# Antibody recognition of a Saccharothrix DUF2795 protein

The target was a DUF2795 domain-containing protein from Saccharothrix.

Target sequence: MPEPTVRDHLRDCLAEVAFPASRNTLLDAAIGHGDPTAVQALREIPKRDYADLSAVFAAVSAEDPGA

Starting antibody Fv, with heavy (HC) and light (LC) chains each numbered sequentially: VH: EVQLVQSGAEVKKPGASVKVSCKASGFKSKLPYAHWVRQRPGQGLEWIGWIDADLNYAMFDPKFQGKARITVDASISTAYLELSRLRSDDTAVYYCSRVWLKYWGQGTLVTVSS VL: AVVMTQTPLSLPVTLGQPASISCKSSQSLVFDEDFAFLNWFQQRPGQSPKRLIYLASRRDSGVPDRFSGSGSGTDFTLKISRVEAEDLGVYYCWQFQQEPHTFGQGTKLEIK

Predicted complex (target, then binder):
């Protein structure tokens, strides 16, 4: 799981995203919301399709294993 | 309706400090972000820096490092720009902005003169 | 820091004619081949800036369709297909691919 603050930002930005969704669809949503925390997190995850928000959270956590 | 409303014009002497406020209303999401932009008389736009208060993160253009501070009071949906050790070349209009500079405040003129 | 260079700095135009403004960055603004982190702004005399285009080519809501943005990599263009009197002002590009975020110098659009 990402840090609680990062998780809240991702949930807020991605609330209206239809899954499955590509990383670029997720990043587009975060940019549109003006959420730099979510943008930073989503830039770091692999460019692939994500089945749901939990898959996004897992990918974000994997890119920051020491935090 | 989304709005960013800034505090009124300020006149300061060299060496003083100033604190400009930017109150946000009508935004759906949380209010931990603000960008600040400077425009000196007859000059272009200069990005000062921004803050993400939820991450305790601020970043400034190097020329404003140590000159500018950006803070947020989320309880009143307000961001602040503080400028210290003012000089005459700090005379400018200061804008707050959000959402990758989509929304802009009306600007605050800060005049520094002896 | 990424240097943004606009040309021309002053652009006199005739109403009804097209106008084109160039913005060149010292480093690529493209993320992952899909996003160009470049926005365009208009500032009319005495007003706050207004965002016209985001992510190089996407028009903000309420922006007339005579405005269009294009480009990739380091070279970007803002076009006005038919200049109107209300388009008078200064146009800026701004990058947010890297911190610090940086503006171009501005292009003053002048009606002859």
């Amino acid at each position: 799981m990402p840090e609680p603050t990062v998780r809240d930002h991702l949930r807020d930005c991605l609330a209206e995203v239809a899954f499955p969704a590509s990383r670029n669809t997720l990043l587009d949503a975060a940019i549109g919301h003006g959420d730099p925390t979510a943008v930073q997190a989503l830039r770091e995850i692999p460019k692939r399709d994500y089945a749901d928000l939990s898959a996004v959270f897992a990918a974000v956590s994997a890119e920051d294993p020491g935090a | 309706e989304v709005q960013l409303v800034q505090s009124g014009a300020e006149v300061k002497k060299p060496g003083a400090s100033v604190k400009v406020s930017c109150k946000a209303s009508g935004f759906k999401s949380k209010l931990p972000y603000a960008h600040w932009v400077r425009q000196r008389p007859g000059q272009g736009l200069e990005w000062i820096g921004w803050i993400d208060a939820d991450l305790n993160y601020a970043m400034f253009d190097p020329k404003f490092q140590g000159k500018a501070r950006i803070t947020v009071d989320a309880s009143i949906s307000t961001a602040y720009l503080e400028l210290s050790r003012l000089r005459s070349d700090d005379t400018a209009v200061y804008y707050c902005s959000r959402v990758w500079l989509k929304y802009w405040g009306q600007g605050t003129l800060v005049t520094v003169s002896s | 820091a990424v240097v943004m260079t606009q040309t021309p700095l002053s652009l006199p135009v005739t109403l009804g004619q097209p106008a084109s403004i160039s913005c060149k960055s010292s480093q690529s603004l493209v993320f992952d081949e899909d996003f160009a982190f470049l926005n365009w702004f208009q500032q009319r005399p005495g007003q706050s800036p207004k965002r016209l285009i985001y992510l190089a080519s996407r028009r903000d809501s309420g922006v007339p369709d005579r405005f269009s943005g294009s480009g990739s990599g380091t070279d970007f263009t803002l076009k006005i297909s038919r200049v109107e009197a209300e388009d008078l002002g200064v146009y800026y590009c701004w990058q947010f691919q890297q911190e610090p975020h940086t503006f171009g110098q501005g292009t003053k659009l002048e009606i002859k």

All structures and binding outcomes described here were predicted by a model, and none was measured in the laboratory.

## The light-chain loops and CDR-H1

The first candidate, LC D32A/D34S/L55F, gave a large predicted loss against its parent, the starting design. In the parent, LC D32 formed a salt bridge with target R23 and a backbone hydrogen bond with K47. LC D34 paired with target K47 and hydrogen-bonded to N24, while LC L55 rested on target I31. The candidate could not be placed reliably on the target, so its contacts were unknown. Removing acids from a basic patch was a plausible cause, though the bulkier LC F55 may have contributed.

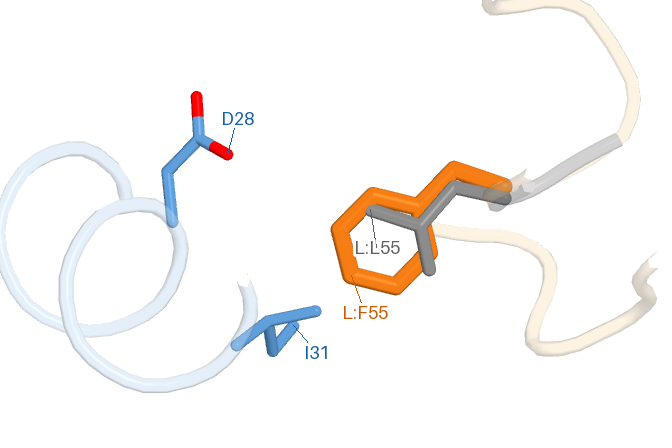
LC L55F laid onto the parent's pose near target D28 and I31, with the old side chain gray, the new one orange and target residues blue. Throughout, dashed lines are the polar contacts of just the one model drawn; the text goes by what most predictions agree on, which may be fewer bonds.

HC Y33G/D54E with LC L55G also produced a large predicted loss. The HC Y33 ring had lain against target H9, D35 and P36, with hydrogen bonds to H9 and D35, and HC D54 had also bonded to H9. The glycines removed that ring and the leucine beside target I31, and may have loosened both loops. No dependable complex emerged to show which change mattered.

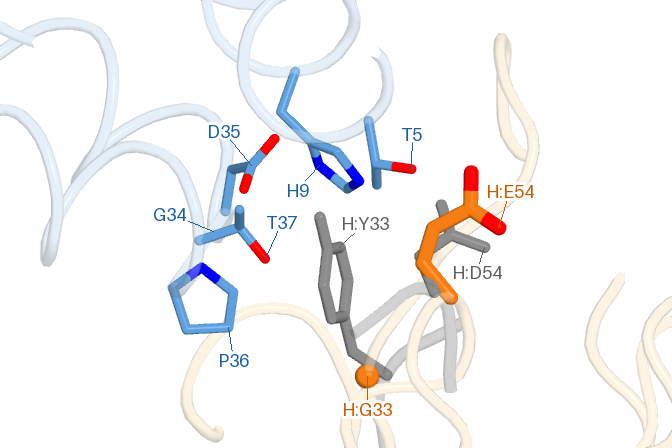
HC Y33G/D54E laid onto the parent's pose, with target T5, H9, G34, D35, P36 and T37.

The next candidate combined HC K30R/Y33F with LC F35N/L55I, and the predicted loss was again large. Its binding position was uncertain. HC K30 had made no lasting contact, and the replacements at HC 33 and LC 55 were chemically mild. LC F35N was more drastic, putting a small amide where a ring had covered target N24, L27, D28 and I31. That made it a reasonable but unproven suspect.

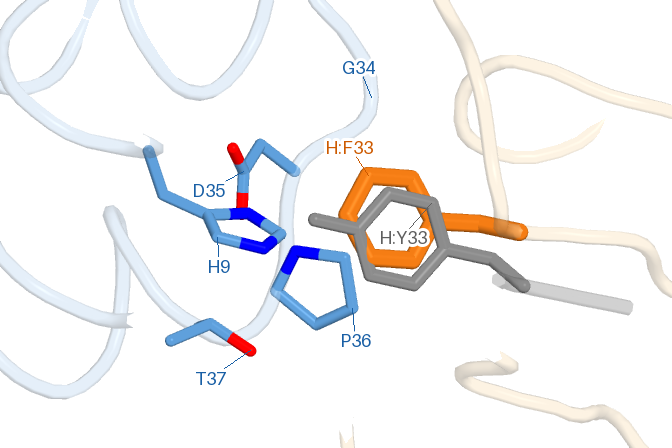
HC Y33F beside target H9, G34, D35, P36 and T37.

HC L31E alone brought a predicted gain, and this candidate became the parent. Neither the leucine nor the glutamate touched the target consistently, and elsewhere LC F37 ceased to pack against target R43. The contacts did not explain the gain.

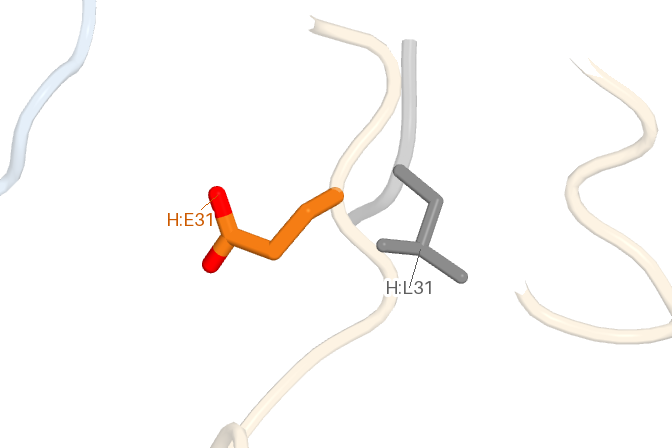
HC L31E, with no target residue close enough to be drawn.

On this new parent, HC Y33R caused a large predicted loss. The tyrosine's fit against target H9, D35 and P36 gave way to a complex that could not be modelled with confidence. Arginine might in principle have paired with target D35, but the result suggested that this surface favored a flat ring over a flexible, charged chain.

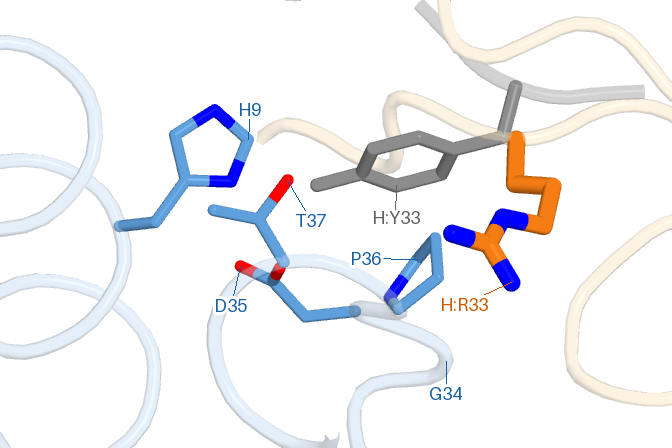
HC Y33R superimposed on the parent's pose, with target H9, G34, D35, P36 and T37.

HC P32F together with LC D34F/F35L led to a large predicted loss. HC P32 had only grazed target H9, whereas LC D34 had engaged target N24 and K47, and LC F35 had spanned the target helix from N24 to I31. The LC replacements removed a complementary charge and shrank a packing side chain, but with no reliable arrangement to inspect, the blame could not be divided.

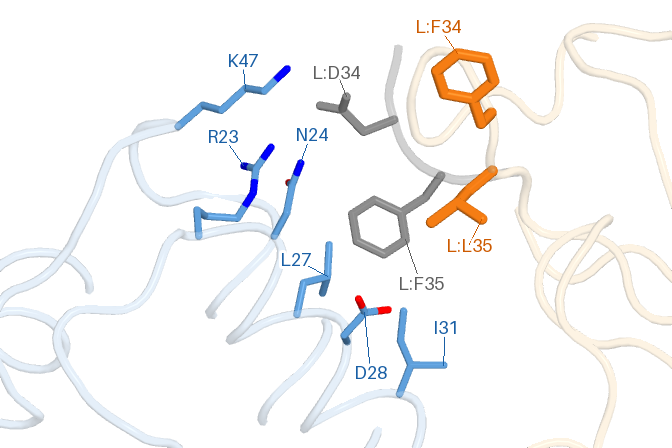
LC D34F/F35L laid onto the parent's pose, with target R23, N24, L27, D28, I31 and K47.

For HC Y33S/L55F with LC D34E/R58T, the prediction was another large loss. Serine removed the HC 33 ring, threonine could not reproduce the salt bridge from LC R58 to target D28, and phenylalanine added bulk where HC L55 had met target T37. The acid facing target N24 and K47 also grew longer. The binding geometry remained unresolved.

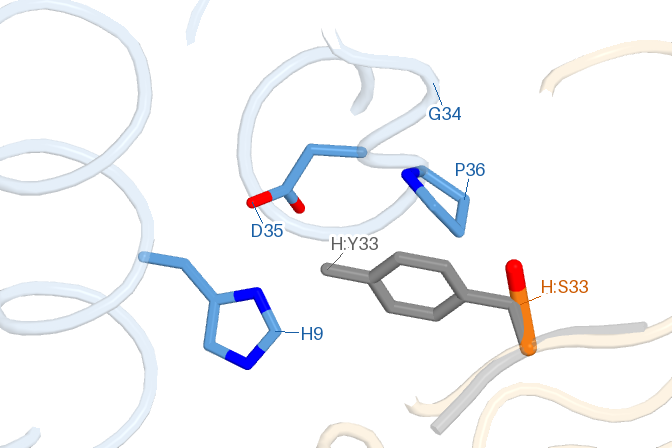
HC Y33S superimposed on the parent's pose, with target H9, G34, D35 and P36.

## CDR-L1 along the target helix from R23 to I31

LC D34E by itself left predicted binding about the same, and the parent was retained. Glutamate kept the hydrogen bond and packing with target N24 but gave up the salt bridge to K47, while neighboring LC D32 picked up contacts with both residues. That bridge therefore seemed dispensable, and this replacement alone was unlikely to explain the preceding loss.

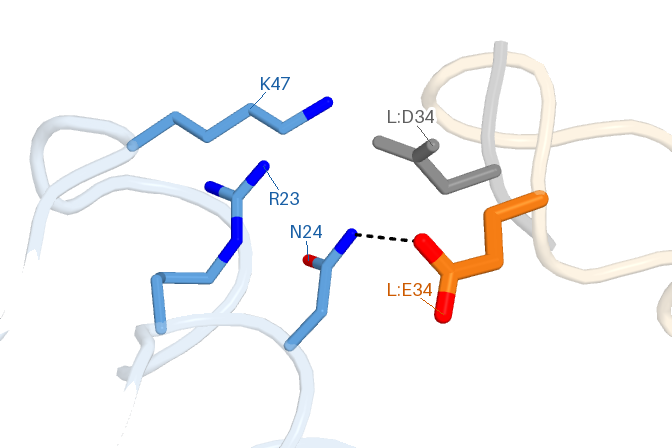
LC D34E beside target R23, N24 and K47.

Taken alone, LC F35L resulted in a large predicted loss. Leucine still reached target N24 and L27, but no longer D28 or I31. The hydrogen bond from HC W100 to the target I31 backbone also disappeared, as did the bridge from LC D34 to target K47. In this setting, the ring's reach along the helix apparently helped seat both antibody chains.

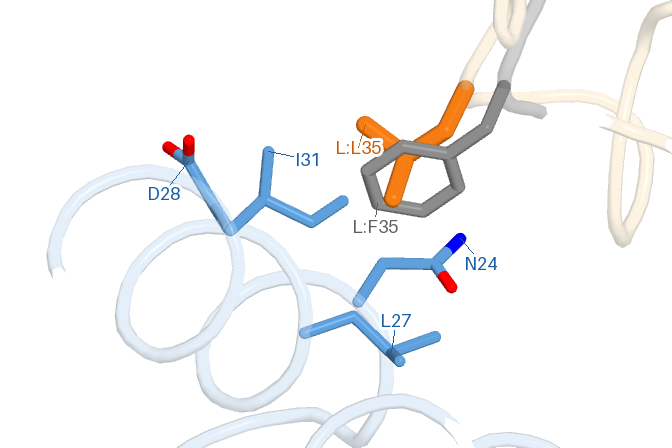
LC F35L beside target N24, L27, D28 and I31.

## Around target H9, P36 and R43

HC P32R/Y33F with LC Q97F yielded a predicted gain, and all three replacements were carried forward. Where proline had scarcely reached target H9, HC R32 packed against it and formed a salt bridge with target D12. HC F33 lost the tyrosine's hydrogen bonds but kept its packing on target H9, D35 and P36, suggesting that the ring mattered more than the hydroxyl. LC Q97 had hydrogen-bonded to target R43; the phenylalanine lay against that arginine and made a backbone hydrogen bond to it. Charge pairing and added packing could both have helped, but neither was tested separately.

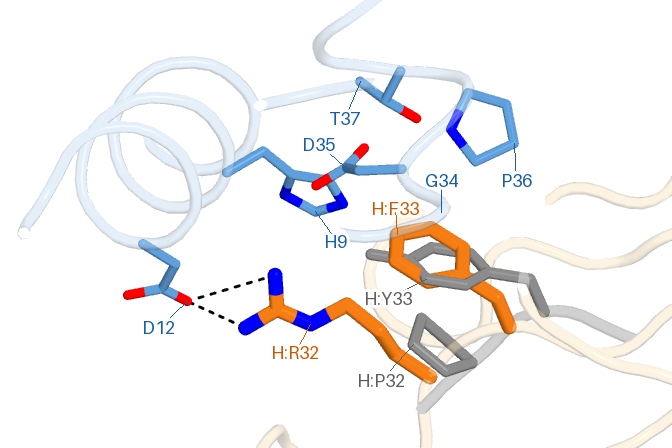
HC P32R/Y33F with target H9, D12, G34, D35, P36 and T37.

LC F37L followed, with a large predicted loss. The phenylalanine had packed against target V39 and R43, whereas leucine merely brushed R43. A new salt bridge between LC D32 and target K47 did not make up the difference. The smaller side chain probably left this part of the interface underfilled.

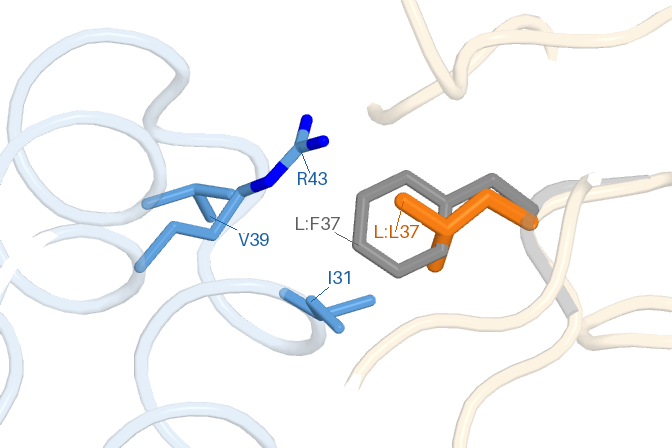
LC F37L with target I31, V39 and R43.

The candidate carrying HC D54K/L55S/W100F and LC H101Y showed a predicted gain and became the parent. HC D54 had rested on target H9, but lysine formed salt bridges with target D8 and D12, and HC R32 now paired with D8 as well. Exchanging an acid for a base suited this acidic helix face and was a plausible, though unisolated, source of the gain.

HC F100 lost the tryptophan's hydrogen bond to the target I31 backbone, yet still covered I31, G34, P36 and V39 and added D35. HC S55 gave up the leucine's contacts with target T5 and T37. LC Y101 just grazed target P36, where histidine had made no steady contact.

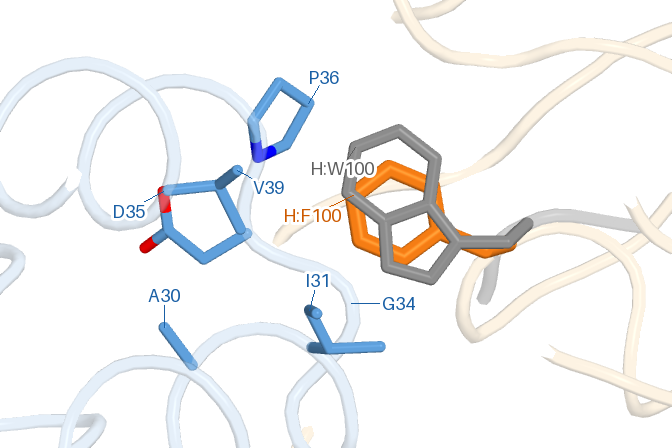
HC W100F with target A30, I31, G34, D35, P36 and V39.

## The acidic patches and the central loop

With HC K30A/R32Q and LC F35K, predicted binding was essentially unchanged, so the parent stayed. HC Q32 lost the arginine's hold on target D8, H9 and D12, while HC A30 settled against target D12, C13 and H33, which the lysine had not engaged. LC K35 no longer reached target I31, but packed along N24 and L27, hydrogen-bonded to N24 and formed a salt bridge with D28. A long chain with a positive tip thus appeared able to stand in for the ring, although opposing effects may have cancelled.

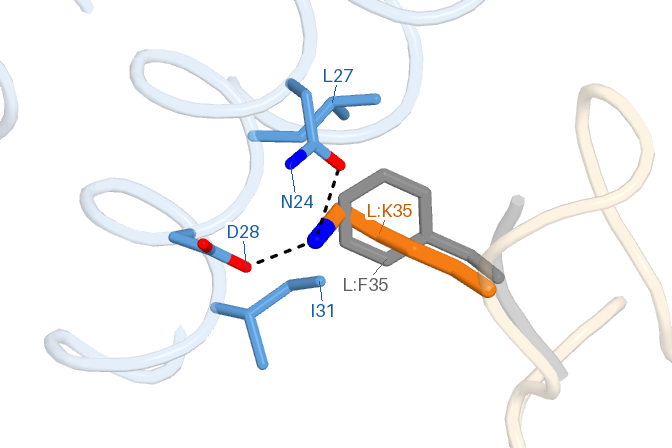
LC F35K beside target N24, L27, D28 and I31.

Combining HC F33Y/F100L with LC F35L gave a large predicted loss. HC Y33 preserved the ring's packing and added a hydrogen bond to target T37. However, HC L100 retained only target I31 and G34, and LC L35 only target L27. HC W50 also lost target P36, and LC F31 lost target R23 and L27. Since tyrosine had served in earlier parents, the leucines were the likelier cause.

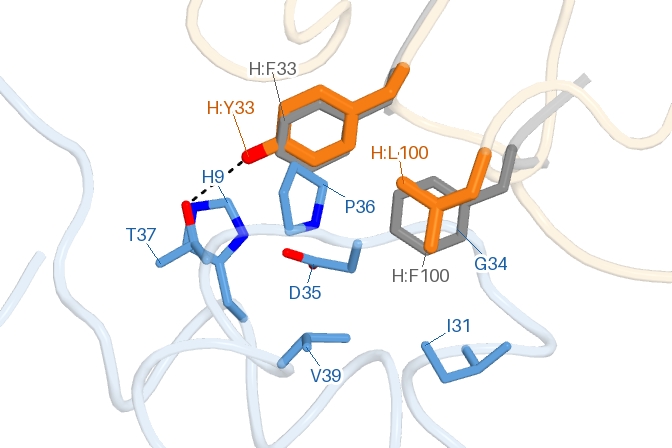
HC F33Y/F100L with target H9, I31, G34, D35, P36, T37 and V39.

## The rim of the interface

LC F31V/D34G/F97R made no appreciable predicted difference and was not adopted. LC V31 kept the ring's contact with target R43 but not those with R23 and L27, and LC G34 let go of target N24 and K47. LC R97 preserved the packing and backbone hydrogen bond with target R43, despite bringing like charges together. The contacts did not make clear why so much was tolerated.

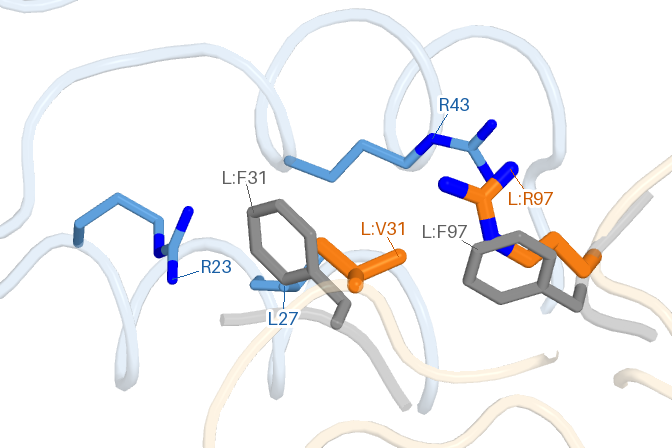
LC F31V/F97R with target R23, L27 and R43.

LC F31L/F35L/L55K likewise came out level with the parent in predicted binding, and was set aside. LC L31 held target R23 and R43 but lost L27, and LC L35 touched only L27. LC K55 exchanged packing on target I31 for a salt bridge with D28. Every earlier candidate containing LC F35L had suffered a large predicted loss, so the new bridge may have compensated by engaging D28 from another position, though no candidate tested this alone.

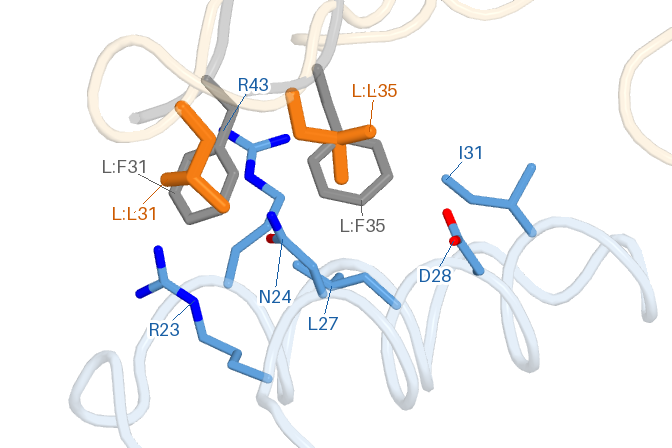
LC F31L/F35L with target R23, N24, L27, D28, I31 and R43.

HC R32Y with LC D34Y/F97L produced neither a clear predicted gain nor a loss, leaving the parent in place. HC Y32 traded the arginine's salt bridges for packing on target H9 and D12 and a hydrogen bond to D12, while HC K54 lost its bridge to D12. LC Y34 kept only packing against target N24. LC L97 maintained the packing and backbone hydrogen bond with target R43, which evidently did not require a ring.

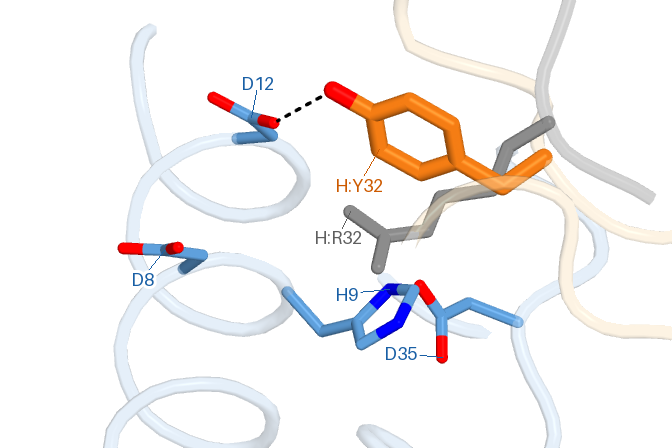
HC R32Y with target D8, H9, D12 and D35.

## The interface as a whole

The best design carried HC L31E/P32R/Y33F/D54K/L55S/W100F and LC Q97F/H101Y. It showed a large predicted gain over the starting antibody, and its interface was modelled with confidence.

Final sequence: VH: EVQLVQSGAEVKKPGASVKVSCKASGFKSKERFAHWVRQRPGQGLEWIGWIDAKSNYAMFDPKFQGKARITVDASISTAYLELSRLRSDDTAVYYCSRVFLKYWGQGTLVTVSS VL: AVVMTQTPLSLPVTLGQPASISCKSSQSLVFDEDFAFLNWFQQRPGQSPKRLIYLASRRDSGVPDRFSGSGSGTDFTLKISRVEAEDLGVYYCWQFFQEPYTFGQGTKLEIK

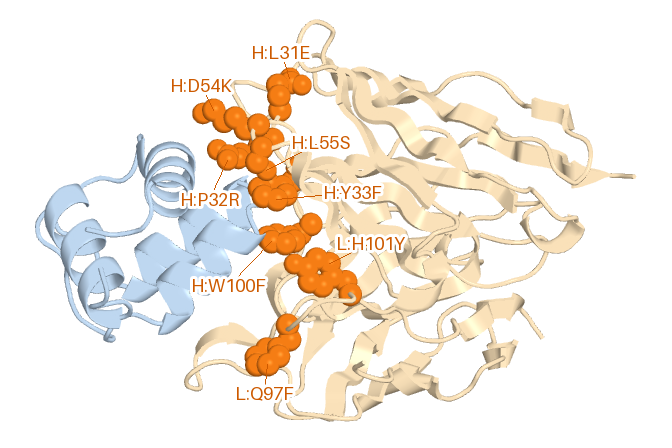
The whole final complex, with the target pale blue, the binder pale orange and side chains that differ from the start as orange spheres.

The predictions favored an aromatic core. HC F33, W50 and F100 gathered around target P36, LC F35 lay along the target helix from N24 to I31, and LC F37 covered target I31, V39 and R43. Single replacements supported rings at HC 33, LC 35 and LC 37 most directly. Tyrosine or phenylalanine served at HC 33, and tryptophan or phenylalanine at HC 100.

Around this core, the favored design placed complementary charges: bases at HC 32 and 54 toward target D8 and D12, LC R58 toward target D28, and LC D32 toward target R23. Their individual contributions were not established, and HC 32 accepted neutral polar residues in combination with other changes. LC 31, 34 and 97 also tolerated varied side chains.

The predictions argued against small or charged residues at HC 33, leucine at LC 37 and, less certainly, leucine at HC 100. They also disfavored removing the LC 35 ring, which was tolerated only in candidates where a new lysine, at LC 35 or LC 55, paired with target D28.